Reshaping a nanobody against CheW

A glutamate on a strand of our target takes hydrogen bonds from two binder serines while a binder phenylalanine rests against it. The target is CheW, a chemotaxis coupling protein from Alphaproteobacteria, and much of the surrounding site is hydrophobic.

The target sequence: MAGAAAFLVVDVAGTGCAVPREAVREILPLPRLWRPPGVPAALAGFFNLGGGAVPVLDLAALFGLSPGADAGRPMIYRHLLLVGEEAPLALLVDRVTDLVTVAQDCVTPVAAGTALNGCVAAEIRLGERLLHGLDVARILLTEERERLDAQTRAAQDRLAEWAA

The starting nanobody: QVQLVESGGGLVQAGDSLRLACAASGIPFFLITMGWFRQAPGKEREYIARISWFSGRAYYADSVKGRYTISRDNAKNTAYLQMNSLKPEDTANYYCAAIEIGSSSDEPGAWDYWGQGTQVTVSS

All structures and binding effects here are computed rather than measured. Numbering runs sequentially along each chain, without an antibody scheme. Each trial mutates the template, meaning the best design so far.

Trial 1. We begin with F to L at position 30, G to S at 102 and S to L at 103. Binder F30, in CDR1, lies against target D98 and L99, while the two CDR3 residues graze target P29. The mutations greatly weaken predicted binding. No reliable pose emerges, so contacts cannot tell us why.

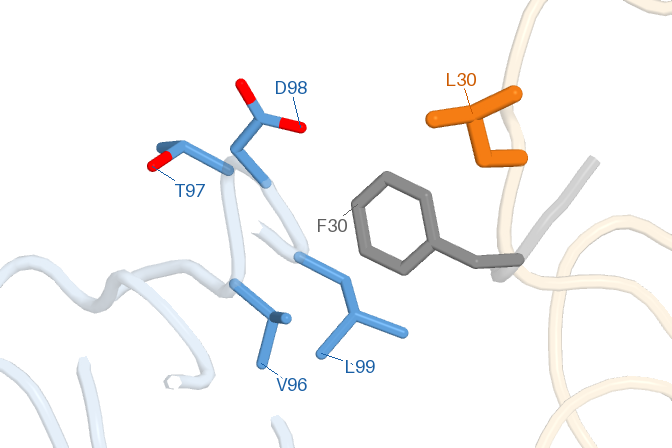
F to L at position 30 beside target V96 to L99, with the old side chain gray, the new one orange and target residues blue. The close-ups each come from a single predicted structure, whose polar contacts are dashed; a bond that most other predictions lack is treated as absent in the text.

Trial 2. Next come I to Y at position 32, G to S at 102 and A to P at 110. Only the glycine reaches the target, brushing its P29. Carrying these, the binder is predicted to bind far worse than the template. Its placement is uncertain, as is the cause.

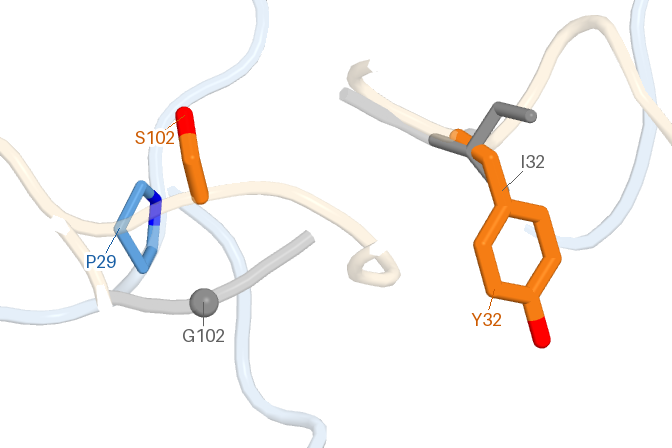
G to S at position 102 and I to Y at 32, overlaid on the template pose, with target P29.

Trial 3. Take S to G at position 55, I to L at 101 and G to S at 102. Binder S55, in CDR2, hydrogen-bonds to target E26, and binder I101 meets target I27 and L28. In this binder, the mutations severely impair modelled binding. There is no dependable pose, though losing the S55 hydroxyl may contribute.

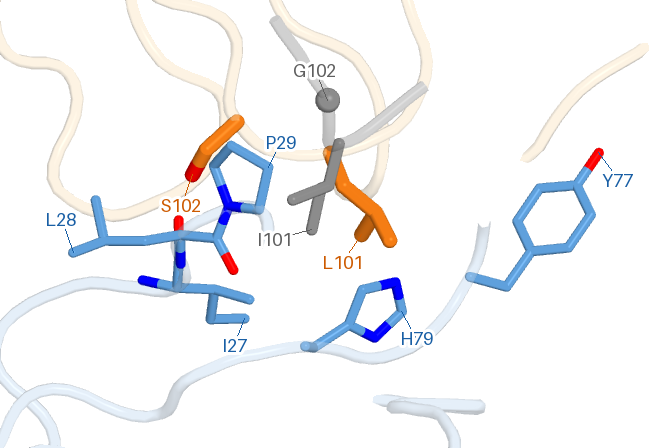
I to L at position 101 and G to S at 102, overlaid on the template pose near target I27 to P29.

Trial 4. Now we have F to N at position 30, S to G at 55 and G to L at 102. The old residues reach target D98 and L99, E26, and P29, respectively. Predicted binding falls sharply, with no clear pose. Lost hydrophobic surface and a lost hydrogen bond are both possible causes.

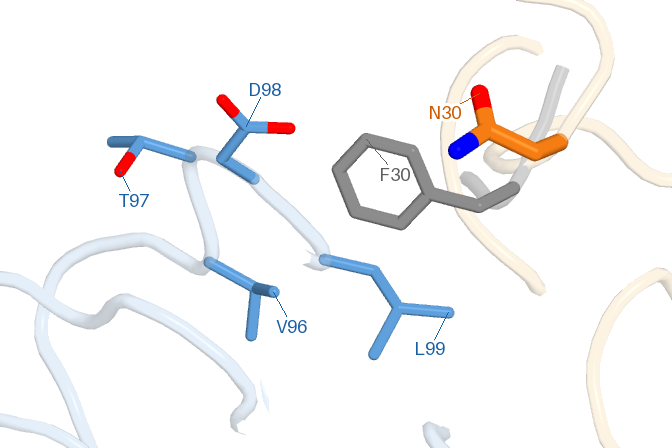
F to N at position 30, overlaid on the template pose beside target V96 to L99.

Trial 5. Consider F to Y at position 30, F to R at 54 and I to N at 101. Binder F54 nestles among target L8, R21, V24, E26 and I27, with a backbone hydrogen bond to R21. This variant is expected to bind far worse than the template. It has no trustworthy pose, perhaps because three hydrophobic contacts become more polar together.

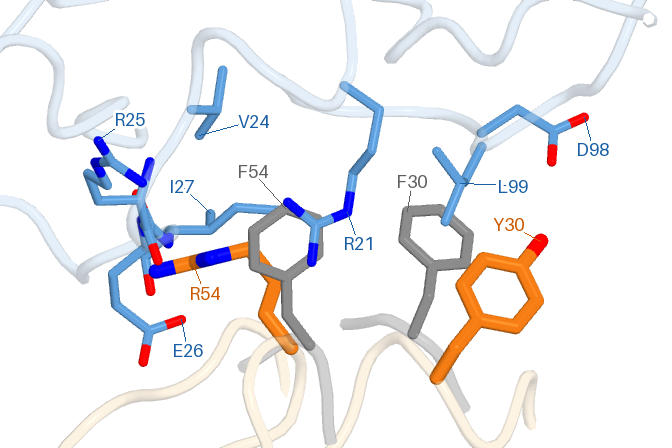
F to R at position 54 and F to Y at 30, overlaid on the template pose near target R21, E26 and L99.

Trial 6. Here is a single mutation, S to D at position 55, replacing a hydroxyl bonded to target E26. It drastically impairs predicted binding. The pose is unresolved, but a carboxylate beside that glutamate would probably repel it.

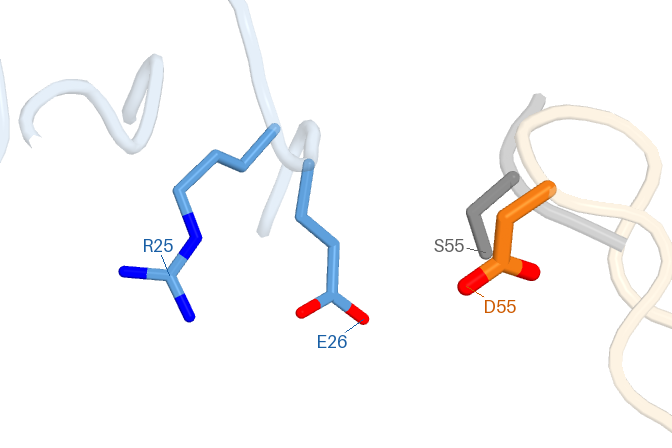
S to D at position 55 beside target R25 and E26.

Trial 7. We turn to F to H at position 30, I to Y at 32 and S to R at 52. Binder S52 supplies the other hydrogen bond to target E26. Together they weaken computed binding markedly. Without a credible pose, we cannot apportion the loss.

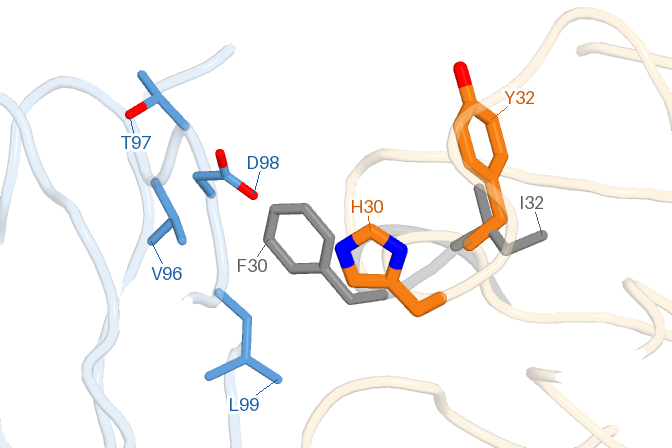
F to H at position 30 and I to Y at 32, overlaid on the template pose with target V96 to L99.

Trial 8. This set is L to I at position 31, S to L at 55 and I to F at 101. The originals touch target V96, E26, and I27 and L28, respectively. With these, the binder is modelled to bind far worse and has no settled pose. One possible reason is that leucine's side chain cannot hydrogen-bond to the glutamate.

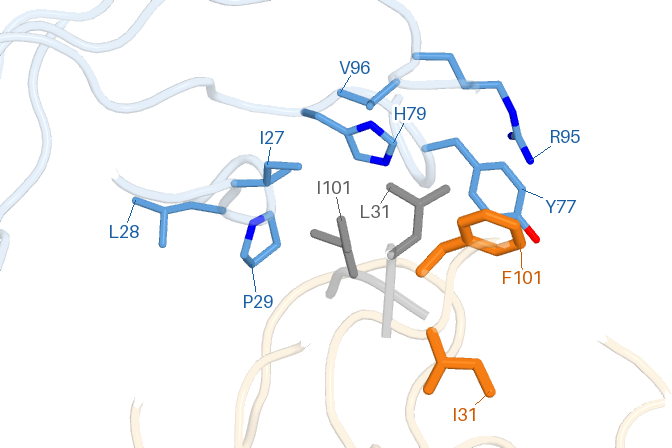
I to F at position 101 and L to I at 31, overlaid on the template pose near target I27, L28 and V96.

Trial 9. Try L to F at position 31, I to V at 101 and S to N at 103, where the binder meets target V96, I27 and L28, and lightly P29. Introduced together, they heavily impair predicted binding. No firm pose results, which hints that keeping similar chemistry is insufficient when shapes change.

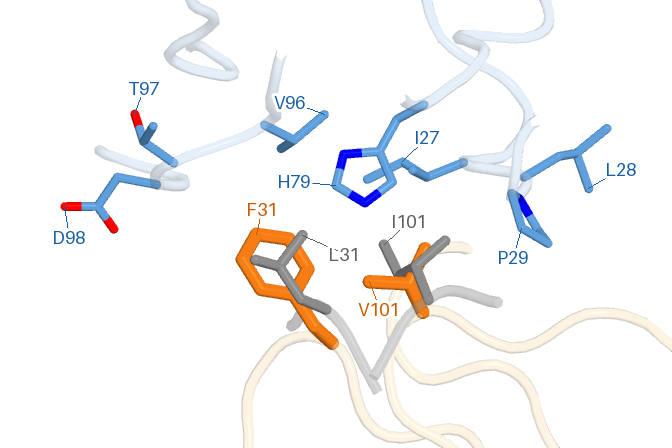
L to F at position 31 and I to V at 101 near target I27, L28 and V96.

Trial 10. Still on the starting design, we have F to L at position 29, G to S at 102 and S to L at 103. Binder F29 makes no lasting target contact, and the other two skim target P29. The mutations improve predicted binding, and this becomes the template. Binder L103 now rests on target P29, plausibly burying hydrophobic surface, while binder S102 only grazes it and L29 has no stable contact. Both CDR3 mutations also appear in trial 1, so CDR1 evidently matters too.

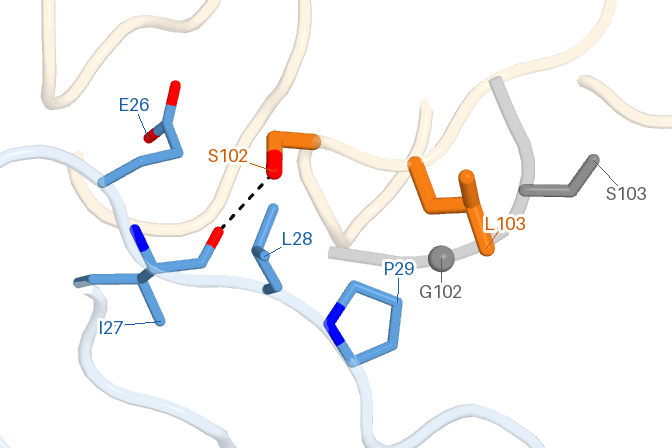
G to S at position 102 and S to L at 103 near target E26 to P29, with the old binder overlaid on the new pose.

Trial 11. Now F to L at position 30 comes alone, where the ring touches target L8, D98 and L99. Carrying it, the binder is predicted to bind better, and we keep it. Leucine holds all the same partners, perhaps fitting more comfortably, although binder F54 loses a contact with target L99. Notice that this design differs from trial 1 only at binder position 29. Leucine there matters greatly, possibly by shaping the loop.

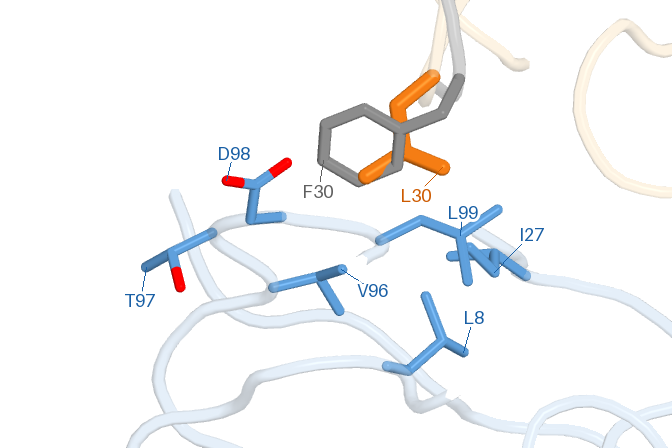
F to L at position 30 beside target L8, D98 and L99.

Trial 12. Next are L to E at position 31, F to K at 54 and S to Q at 55. Binder L31 now touches target I27 and V96, while the CDR2 pair holds the area around target E26. These severely impair computed binding, leaving no reliable pose. Charges probably suit these hydrophobic contacts poorly.

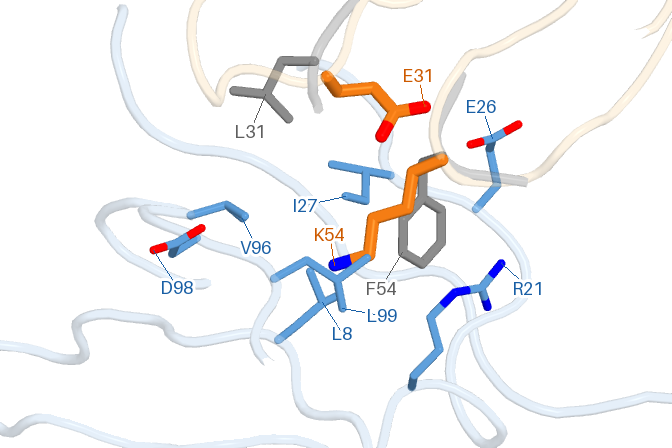
F to K at position 54 and L to E at 31, overlaid on the template pose near target R21, E26, I27 and V96.

Trial 13. Take L to V at position 30, where leucine spans target L8, D98 and L99. The mutation greatly weakens predicted binding. Valine retains only target L99, so it is probably too short.

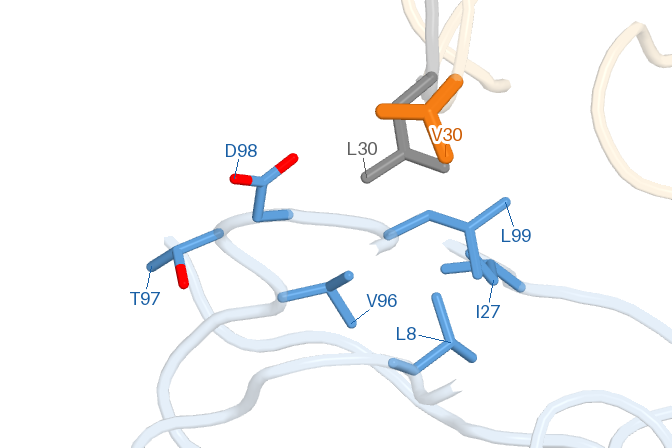
L to V at position 30 beside target L8, D98 and L99.

Trial 14. Within CDR2 we have S to L at position 52, F to G at 54 and S to F at 55, all of which contact target E26. So mutated, the binder is expected to bind far worse. Its pose is unclear, but removing the F54 ring and both hydroxyls plausibly dismantles this loop's grip.

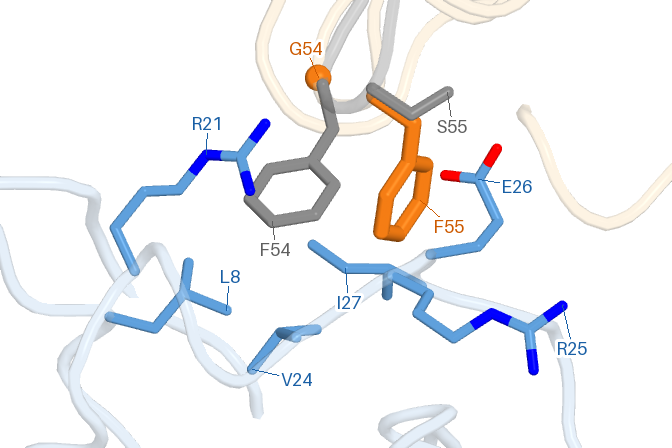
F to G at position 54 and S to F at 55, overlaid on the template pose near target R21, V24 and E26.

Trial 15. Consider L to A at position 30, L to Q at 31 and I to W at 101. Between them, the old residues cover target L8, I27, L28, V96, D98 and L99. The mutations strongly impair modelled binding, and the pose shifts. Binder A30 and Q31 disengage, and binder L103 leaves target P29. Binder W101 lands on target V96 to D98, and binder W53 on target L8, I27 and L99. These new contacts apparently cannot replace the old ones.

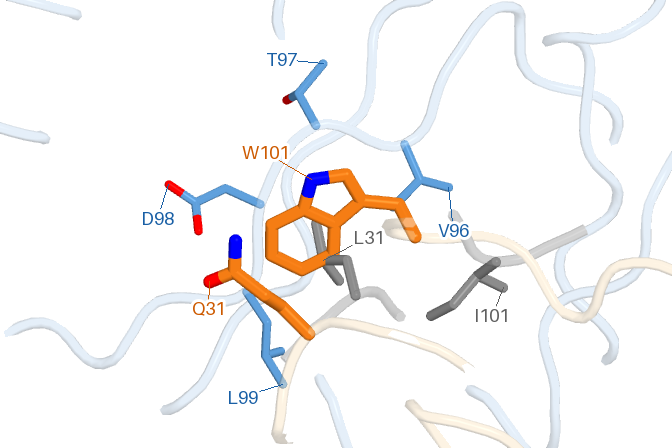
I to W at position 101 and L to Q at 31 near target V96 to L99, with the old binder overlaid on the new pose.

Trial 16. Now come I to Y at position 32, S to K at 52 and A to P at 110. Only the serine has a steady partner, target E26. Predicted binding improves, and all three join the template. Binder K52 merely brushes the glutamate, and Y32 and P110 make no stable target contact. Binder L103 gains target L28 and P31, binder L31 trades target I27 and V96 for H79, and binder L30 loses target L8. Charge attraction or altered loop shape could help, but no single mutation can take the credit.

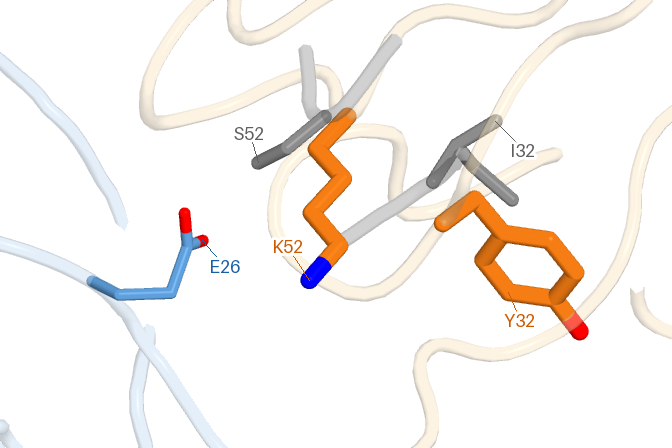
S to K at position 52 and I to Y at 32, with target E26.

Trial 17. We examine L to F at position 30, where leucine sits against target D98 and L99. With phenylalanine, the binder is predicted to bind worse, so leucine stays. The ring adds target V96, while binder L31 gains target I27 and binder F54 gains target L99. The added contacts do not explain the loss, but the preference matches trial 11.

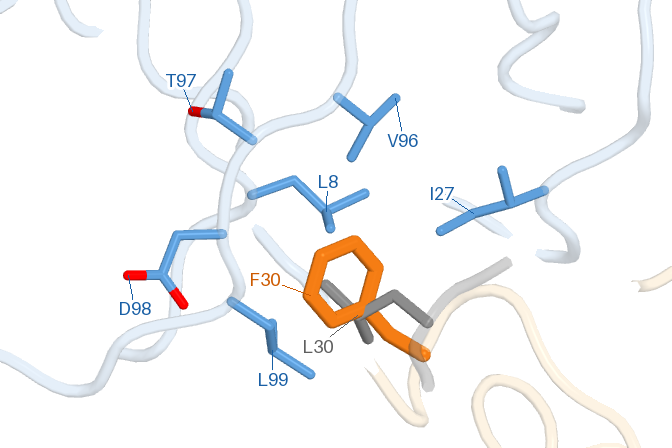
L to F at position 30 beside target V96, D98 and L99.

The best design comes from trial 16 and is predicted to bind far better than the start, with a confidently modelled interface. It carries L29, L30, Y32, K52, S102, L103 and P110.

Its sequence: QVQLVESGGGLVQAGDSLRLACAASGIPLLLYTMGWFRQAPGKEREYIARIKWFSGRAYYADSVKGRYTISRDNAKNTAYLQMNSLKPEDTANYYCAAIEISLSSDEPGPWDYWGQGTQVTVSS

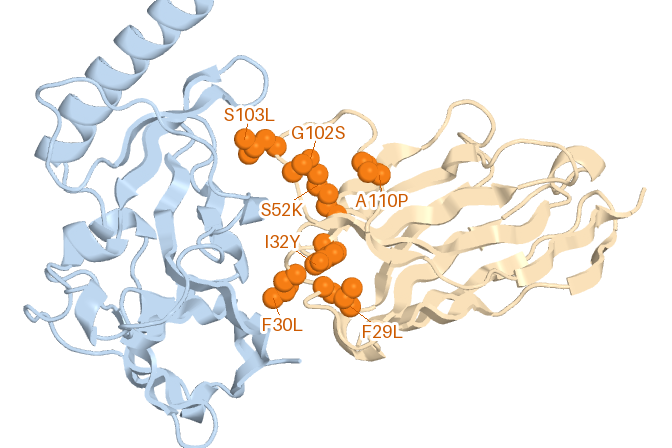
The final complex, with the target pale blue, the binder pale orange and side chains that differ from the start as orange spheres.

So what does CheW want? The predictions favor keeping aromatic binder F54 among target L8, R21, V24, E26 and I27, with the small hydroxyl of binder S55 bonded to target E26. They favor aliphatic side chains nearby: binder L30 on target D98 and L99, binder L31 on target H79, binder I101 on target I27 to P29, and binder L103 on target L28, P29, P31 and F47. Binder positions 31, 54, 101 and 103 change only in combinations, so their individual needs are less certain. Behind the interface, binder position 29 does better with leucine than phenylalanine.

The predictions argue against aspartate at binder position 55, against valine or phenylalanine at 30 and, more tentatively, against making the hydrophobic contacts polar. Binder R72, in the framework, remains near target R21, a pairing of like charges whose cost is untested.